Designing an antibody against elongation factor 1-beta

The target is elongation factor 1-beta from Thermoprotei, a protein of the translation machinery, and the sequence used here may be just one domain of it.

Target sequence: MGKLVVIIKVFPKDININLDNLVETIRKNLPSYYEIKKYEKVPIAFGLSALVLSITMPEDVKGGTEELENLIRNLGEVSEVNVEYVSRI

The site runs from a target helix bearing Arg27, Lys28 and Asn29, through a loop containing Pro31, Ser32 and Tyr33, into a strand with Glu35 and Lys37. It also takes in the target's N-terminus, Pro58 and Asp60. The binder is an antibody Fv, with its heavy chain (HC) and light chain (LC) each numbered sequentially.

Starting design: VH: EVQLQQSGAELVRAGSSVKMSCKASGYTFTDYAMNWVKQRPGQGLEWIGYIDPEDDFTKYNEKFKGKTTLTVDKSSSTAYMQLRSLTSEDSAVYFCARALTEEYPGYFGYWGQGTTLTVSS VL: DISMTQGTSSLSARLGDRVTISCRASQDVSNYLNWYQQKPDGTVSLLIYYADSLQSGVPSRFSGSGSGTDYSLTISTLEQEDIATYFCQQDYRHPLTFGGGTKLEIK

Computed backbone of the complex, before any changes:
């Protein structure tokens, strides 16, 4: 028993990256025990937005959110990843 | 004990829709995802998707998007699957399967008895 | 999609034999590999989850092994009630996928 909700902000490399497509690329590259429950686009500068993802994961994943962060950060379209919030649910 | 009781066999015409049910008992319904699985005669198993009764979140196998709709009724602890625009390819046995644990929805821990659907032309 | 291949679709063995059923994934599934039994009457039950963890109530003659892309289900001493079709399934990547099944018969 035990899941976490993780709020994670994903910064694209440039303004030309389609954020809806980026979400689908992320979905394809995550193990099935991570589930993107919802997402929104948040402005961070003129013309540039970030993704804010709400993701559920098992609390027993070794290293906490480290795997999740690295899998997203290693995508070619991604500049930076910040975990904003983690809570048990 | 965990039990999943599925609705009875269906004989329906091609082009119509059908909605089948999976009534759960023996556990807290909202704690576990409910998966649906298709088995055509003499063939293997195909995962259709799951629904999380807590928040109605659904995840579909892309093959079944547009064909299927998964819903739940928390008050009756019942999951539903609707199939639309039926063809002979939809003739199969359909299982509901509860996740074994809360955190890993893809371990199909408990299975219903299956609902046989026959689509007539 | 990760495709799952079971090496044989049908297998005959005698009571008391050791039986091994193989399953190969098209890519690493990191032990997120489960085994199911479907009896002749159509009922399906979980036998093994996470490659080698035995589900509650499953006889100890069943065991799972393997890693990466190659996994096996072993029945140490085959019994009459073990007549069934056995499916492997990965839950590492969506869509979740099953092997084609191995039908086990007693000769």
């Amino acid at each position: 028993m035990g899941k976490l909700v993780v709020i994670i902000k994903v910064f694209p490399k440039d303004i030309n990256i389609n954020l809806d497509n980026l979400v689908e690329t992320i979905r394809k590259n995550l193990p099935s025990y991570y589930e993107i429950k919802k997402y929104e686009k948040v402005p961070i500068a003129f013309g540039l937005s970030a993704l804010v993802l709400s993701i559920t994961m098992p609390e027993d994943v070794k290293g906490g959110t480290e795997e999740l962060e690295n899998l997203i950060r290693n995508l070619g379209e991604v500049s930076e990843v910040n975990v904003e919030y983690v809570s048990r649910i | 004990e965990v039990q999943l009781q599925q609705s009875g066999a269906e004989l329906v015409r091609a082009g119509s829709s059908v909605k089948m049910s999976c009534k759960a008992s023996g556990y807290t319904f909202t704690d576990y995802a409910m998966n649906w699985v298709k088995q055509r005669p003499g063939q293997g198993l195909e995962w259709i998707g799951y629904i999380d009764p807590e928040d109605d979140f659904t995840k579909y196998n892309e093959k079944f998007k547009g064909k299927t709709t998964l819903t739940v009724d928390k008050s009756s602890s019942t999951a539903y699957m609707q199939l639309r625009s039926l063809t002979s390819e939809d003739s199969a046995v359909y299982f509901c399967a509860r996740a074994l644990t809360e955190e890993y929805p893809g371990y199909f821990g408990y299975w219903g008895q299956g609902t046989t659907l026959t689509v007539s032309s | 999609d990760i495709s799952m291949t079971q090496g044989t679709s049908s297998l005959s063995a005698r009571l008391g034999d050791r039986v091994t059923i193989s399953c190969r994934a098209s890519q690493d599934v990191s032990n997120y590999l489960n085994w199911y039994q479907q009896k002749p009457d159509g009922t399906v039950s979980l036998l093994i989850y996470y490659a080698d963890s035995l589900q509650s109530g499953v006889p100890s003659r069943f065991s799972g092994s393997g890693s990466g892309t190659d996994y096996s289900l072993t029945i140490s001493t085959l019994e009459q009630e073990d007549i069934a079709t056995y499916f492997c399934q990965q839950d590492y990547r969506h869509p979740l996928t099953f092997g084609g099944g191995t039908k086990l018969e007693i000769k």

All structures and binding effects described here are computed, not measured. In the starting model, CDR-H2 faces the target's charged strand, CDR-H3 reaches toward its N-terminus and Pro58, and the LC meets the loop around its Ser32. Each round mutates the best design so far and is compared with it.

The first round makes LC D91Q in CDR-L3, where the aspartate forms a backbone hydrogen bond with target Ser32. The variant is a poorer predicted binder. Glutamine keeps that bond, so the contacts do not explain the loss.

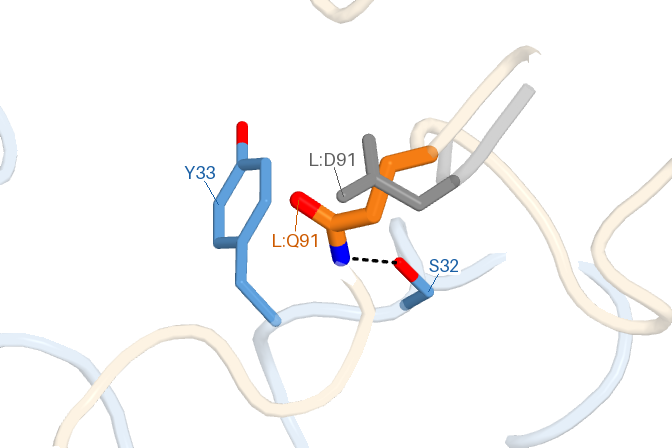
LC D91Q beside target Ser32 and Tyr33, with the old side chain in gray, the new one in orange and target residues in blue. Only one of the repeated predictions is pictured each time, with dashes for its possible hydrogen bonds; only those that persist from model to model count as bonds in the text.

Round 2 tries HC Y107E, replacing a CDR-H3 tyrosine that has no lasting contact with the target. This is predicted to improve binding, and the mutation is carried forward. The glutamate makes no lasting contact either, but HC Glu103 now rests against target Lys3. The effect may be indirect, perhaps through a change in how the loop sits.

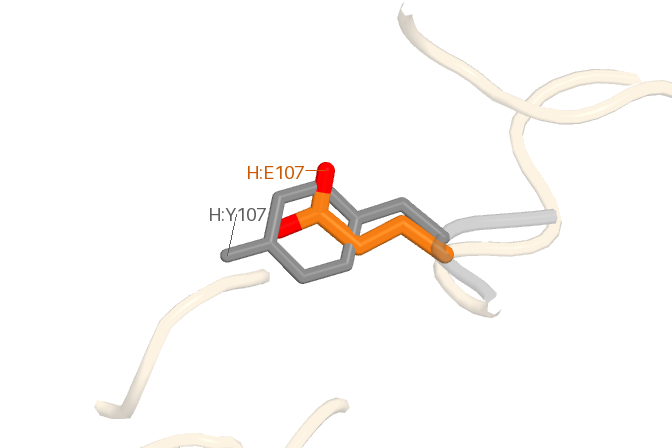
HC Y107E, with no target residue near enough to be drawn.

Next comes LC Y92R. This CDR-L3 tyrosine lies against target Pro31 and Tyr33, and its backbone hydrogen-bonds to that of target Ser32. The result is a much poorer predicted binder. Arginine keeps the Pro31 contact and the backbone bond, and adds a hydrogen bond to target Tyr33 and a salt bridge to target Glu67. These polar gains apparently cannot replace a ring packed against Tyr33.

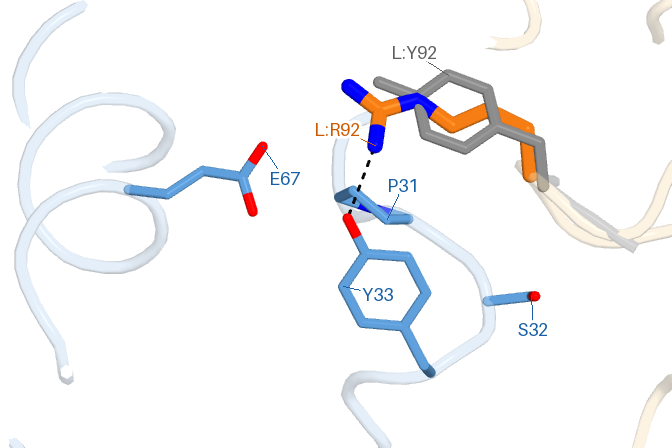
LC Y92R with target Pro31, Ser32, Tyr33 and Glu67.

In round 4, LC D91Y puts a ring in place of the aspartate whose backbone bonds to target Ser32. Predicted binding is essentially unchanged, and the mutation is not kept. The bond survives again, as one would expect of a main-chain interaction, and the ring finds no new partner.

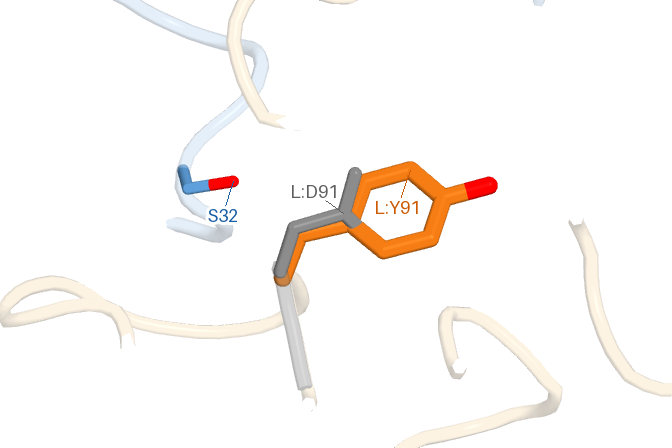
LC D91Y beside target Ser32.

Round 5 combines HC D52Y/E103F. In CDR-H2, Asp52 forms a salt bridge with target Lys37, while in CDR-H3, Glu103 lies against target Met1, Lys3 and Pro58, close to the like-charged Asp60. The pair is predicted to impair binding severely. The variant has no reliable placement on the target. Removing acids from beside the target's lysines is a plausible cause, but the two mutations cannot be separated.

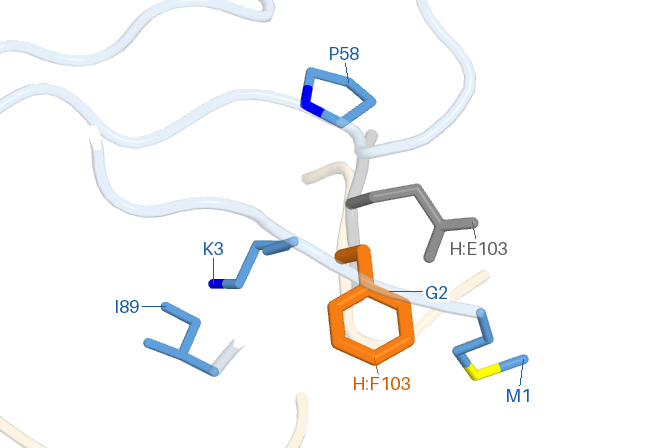
HC E103F overlaid on the earlier design's pose, with target Met1, Gly2, Lys3, Pro58 and Ile89.

HC E103D/LC L96F follows, shortening the glutamate by the target's N-terminus and enlarging a CDR-L3 leucine that only grazes target Ser32. This too is a far poorer predicted binder, and its position on the target is uncertain. Aspartate keeps the charge but may lack the reach, although this round alone cannot tell which mutation is responsible.

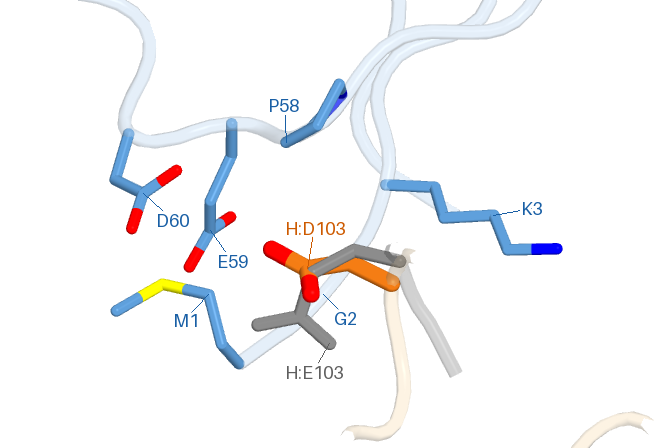
HC E103D with target Met1, Gly2, Lys3, Pro58, Glu59 and Asp60.

Round 7 makes HC Y104W/LC Y32L. HC Tyr104, in CDR-H3, packs against target Tyr33 and Pro58 and hydrogen-bonds to target Asp60. LC Tyr32, in CDR-L1, also leans on target Tyr33. Together the mutations are predicted to impair binding greatly, and no dependable bound arrangement emerges. Tryptophan is bulkier and lacks the hydroxyl, while leucine has no ring, so either could disturb the fit around target Tyr33.

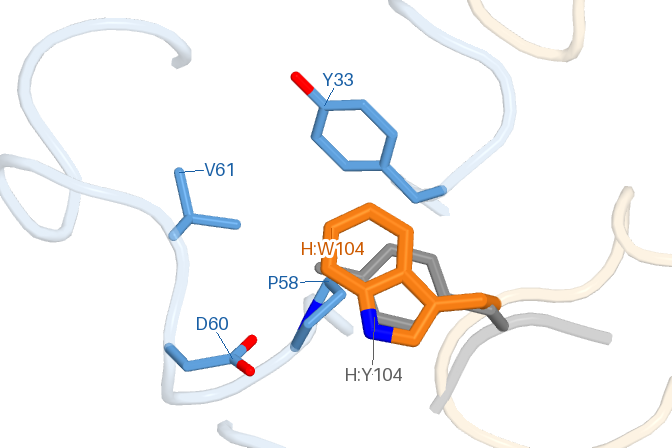
HC Y104W with target Tyr33, Pro58, Asp60 and Val61.

In round 8, HC Y32N/LC Y32N replaces a tyrosine on each chain. The one in CDR-H1 has no persistent target contact, whereas the one in CDR-L1 touches target Tyr33. The double mutant is a much poorer predicted binder, with no trustworthy model of the complex. Lost LC packing is the more direct explanation, but the HC tyrosine could matter for loop structure.

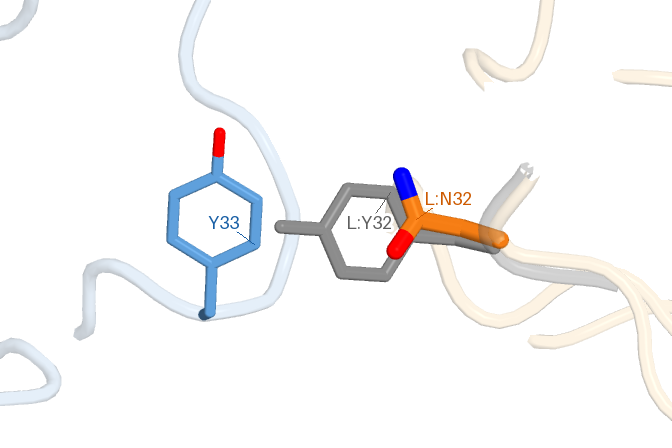
LC Y32N overlaid on the earlier design's pose, next to target Tyr33.

Round 9 tests LC Y92N alone, at the tyrosine that covers target Pro31 and Tyr33. The mutation is predicted to impair binding sharply, and the antibody can no longer be placed with confidence. A small polar amide probably cannot supply the broad surface that these two target rings favor.

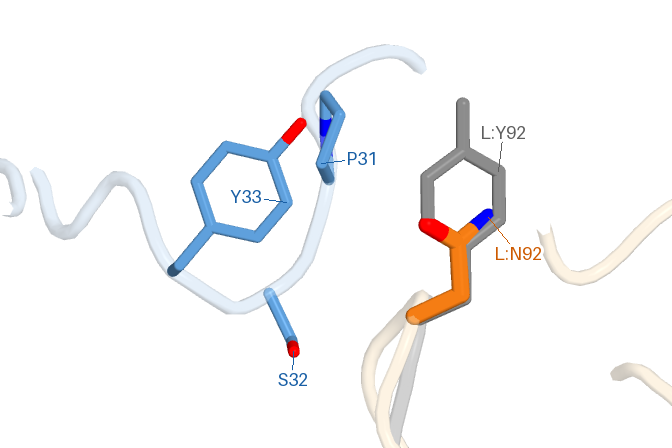
LC Y92N overlaid on the earlier design's pose, with target Pro31, Ser32 and Tyr33.

Round 10 pairs HC F57D/LC Y92T. HC Phe57, in CDR-H2, lies across target Glu35 and Lys37, and LC Tyr92 sits on the target's Pro31 and Tyr33. The variant is a far poorer predicted binder whose bound position is unresolved. Rings disappear from two separate parts of the interface. The earlier results at LC 92 suggest that the threonine could be enough, but it is not tested alone.

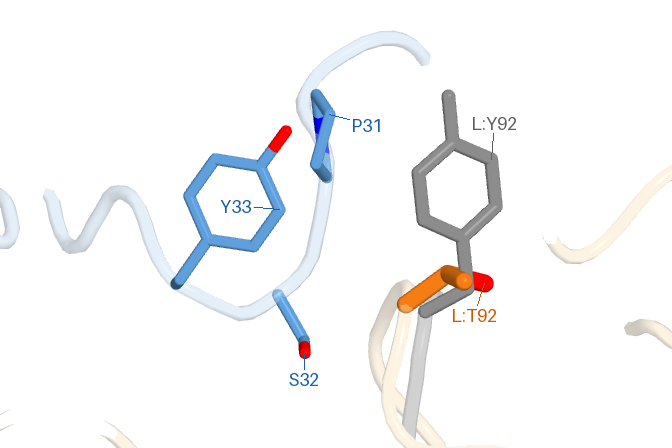
LC Y92T overlaid on the earlier design's pose, with target Pro31, Ser32 and Tyr33.

With HC Y104F, round 11 removes just the hydroxyl from the tyrosine that packs on target Tyr33 and Pro58 and bonds to target Asp60. This is predicted to impair binding. Phenylalanine preserves the packing but loses the hydrogen bond, and LC Arg93 also loses its bond to the backbone of target Asn29. The hydroxyl seems to contribute something that the ring alone cannot.

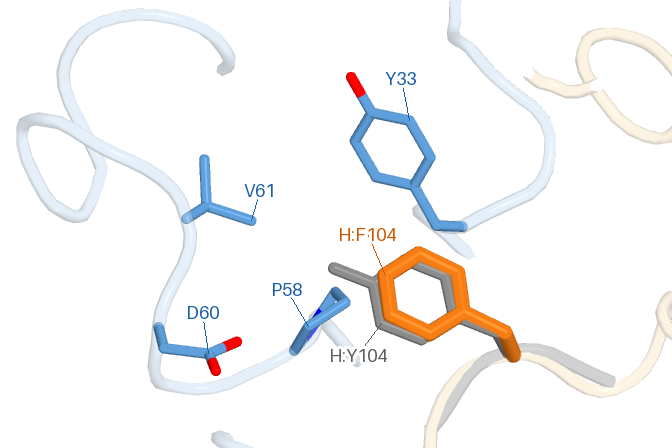
HC Y104F with target Tyr33, Pro58, Asp60 and Val61.

Round 12 changes neighbors in CDR-L3 with LC Y92I/R93D. Tyr92 covers target Pro31 and Tyr33, and Arg93 hydrogen-bonds to the backbone of target Lys28 and Asn29. A much poorer predicted binder results, without a credible bound structure. Arginine suits the exposed carbonyls at the end of a helix, which aspartate would tend to repel. The ring at LC 92 is lost too, so the cause remains ambiguous.

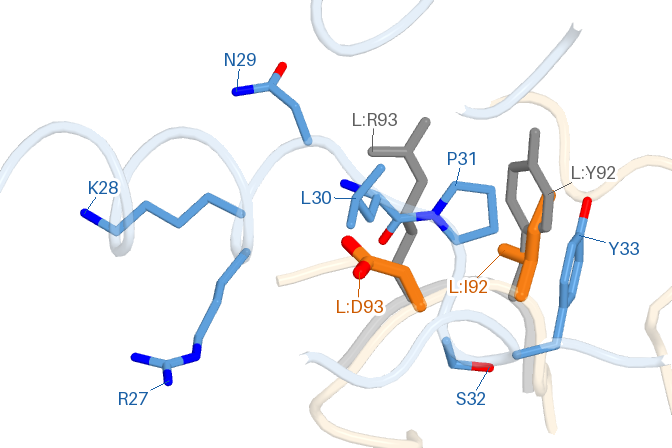
LC Y92I/R93D overlaid on the earlier design's pose, with the target stretch from Arg27 to Tyr33.

Next, HC Y104L puts an aliphatic side chain where tyrosine meets target Tyr33, Pro58 and Asp60. It is predicted to impair binding heavily, and the model settles on no clear placement. Phenylalanine lacks only the hydroxyl and costs less, which suggests that the flat ring matters in its own right.

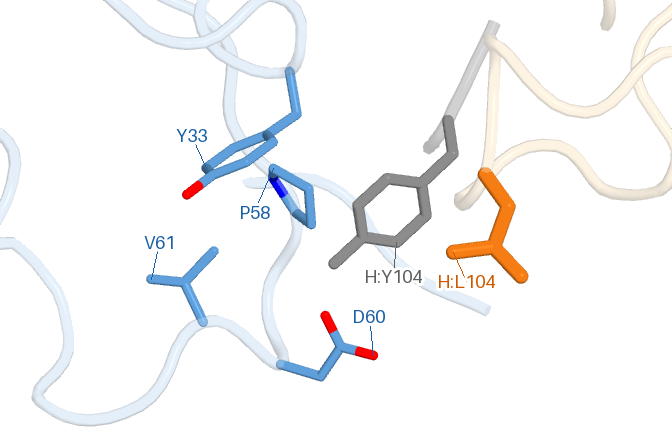
HC Y104L overlaid on the earlier design's pose, with target Tyr33, Pro58, Asp60 and Val61.

Round 14 brings together LC D91Y/L96F, at the aspartate whose backbone bonds to target Ser32 and the leucine that brushes the same residue. The combination is a better predicted binder, and both mutations are carried forward. Tyr91 keeps the bond and Phe96 still makes only light contact, so the contacts offer little explanation. Since D91Y alone was neutral, Phe96 probably contributes, by itself or together with Tyr91. This also shifts suspicion in round 6 toward HC E103D.

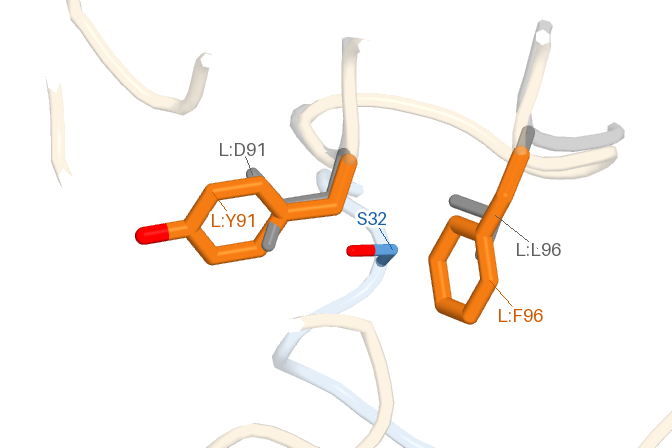
LC D91Y/L96F beside target Ser32.

On this background, round 15 tries LC Y92Q, again at the ring against target Pro31 and Tyr33. The variant is a poorer predicted binder. Glutamine holds the backbone bond to target Ser32 but packs against neither ring, and LC Arg93 loses its bonds to the backbone of target Asn29 and Leu30. The tyrosine may both supply packing and steady its neighbor.

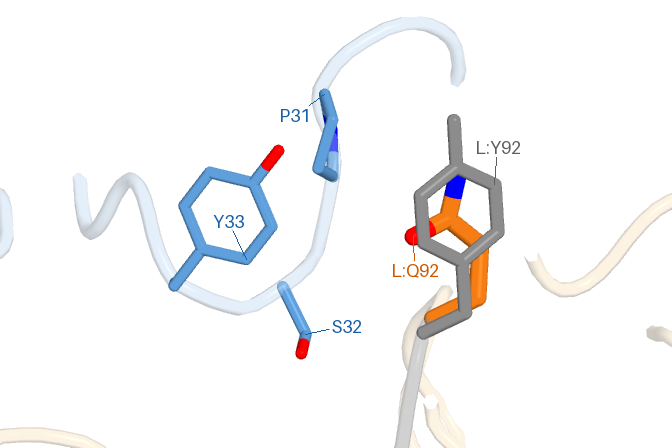
LC Y92Q with target Pro31, Ser32 and Tyr33.

Round 16 makes HC K59R in CDR-H2. The lysine packs against target Glu35 and forms a salt bridge with it, while sitting near the like-charged target Arg27. The swap is predicted to improve binding and is kept. Arginine retains the salt bridge and now packs against Arg27 instead of Glu35. Flat guanidinium groups can stack despite their shared charge, which may be why arginine suits this spot.

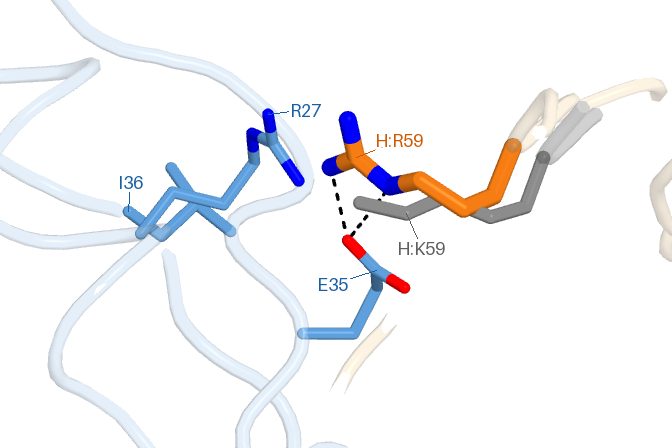
HC K59R with target Arg27, Glu35 and Ile36.

Round 17 combines HC E103T/LC Y32E. By now HC Glu103 hydrogen-bonds to the backbone of target Met1 and Gly2 as well as packing on target Met1, Lys3 and Pro58, and LC Tyr32 still touches target Tyr33. The pair is predicted to impair binding strongly. Both new residues keep their packing partners, but threonine makes no bonds to the N-terminus. HC Tyr104 also loses its bond to target Asp60, and LC Arg93 merely rests against target Asn29. A new bond from HC Arg59 to the backbone of target Ile36 evidently does not compensate, and neither mutation can be singled out.

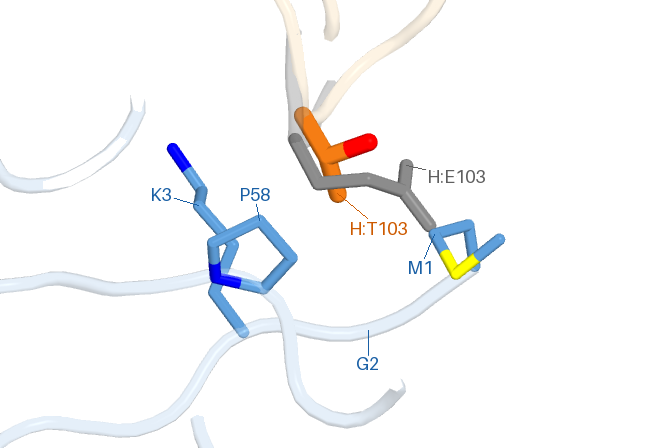
HC E103T with target Met1, Gly2, Lys3 and Pro58.

Round 18 makes HC F57D alone, replacing the ring that lies over target Glu35 and Lys37. This gives a poorer predicted binder. Aspartate gains a salt bridge to Lys37, but it gives up the packing and brings a negative charge close to Glu35. A neutral ring is probably the better cover for neighboring residues of opposite charge.

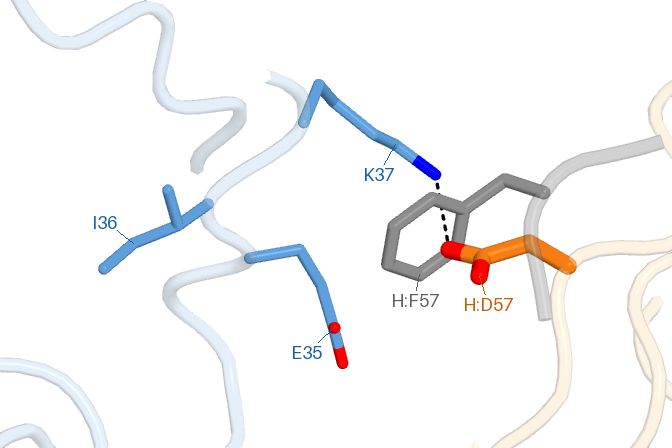
HC F57D with target Glu35, Ile36 and Lys37.

The best design overall is the one from round 16, carrying HC K59R/Y107E and LC D91Y/L96F. It is a far better predicted binder than the starting design, and its interface is modelled with confidence. In that model LC Phe96 packs against target Ser32.

Final design: VH: EVQLQQSGAELVRAGSSVKMSCKASGYTFTDYAMNWVKQRPGQGLEWIGYIDPEDDFTRYNEKFKGKTTLTVDKSSSTAYMQLRSLTSEDSAVYFCARALTEEYPGEFGYWGQGTTLTVSS VL: DISMTQGTSSLSARLGDRVTISCRASQDVSNYLNWYQQKPDGTVSLLIYYADSLQSGVPSRFSGSGSGTDYSLTISTLEQEDIATYFCQQYYRHPFTFGGGTKLEIK

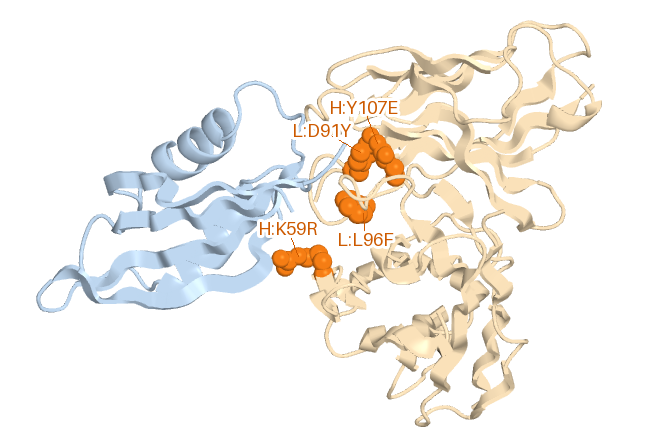
The final complex, with the target in pale blue, the binder in pale orange and the side chains that differ from the start as orange spheres.

For this target, the predictions favor aromatic rings around its Pro31, Tyr33 and Pro58. The clearest cases are tyrosine at LC 92, which does better than every replacement tried, and tyrosine at HC 104, whose hydroxyl also reaches target Asp60. LC Tyr32 joins this cluster, although it is only ever mutated alongside another residue. Near target Ser32, the predictions favor LC Tyr91 and Phe96 as a pair.

Along the target's strand, they favor arginine at HC 59 between target Glu35 and Arg27, and phenylalanine at HC 57 over target Glu35 and Lys37. The final model also has HC Asp52 and Asp55 paired with target Lys37, HC Tyr50 bonded to target Glu35, HC Glu103 at the target's N-terminus and LC Arg93 at the end of its helix, though none of these is tested individually. Away from direct contact, glutamate is preferred to tyrosine at HC 107.

The main thing to avoid is trading a well-packed ring for a small, polar or charged side chain. At both LC 92 and HC 57, such a trade creates a new salt bridge and is still predicted to impair binding.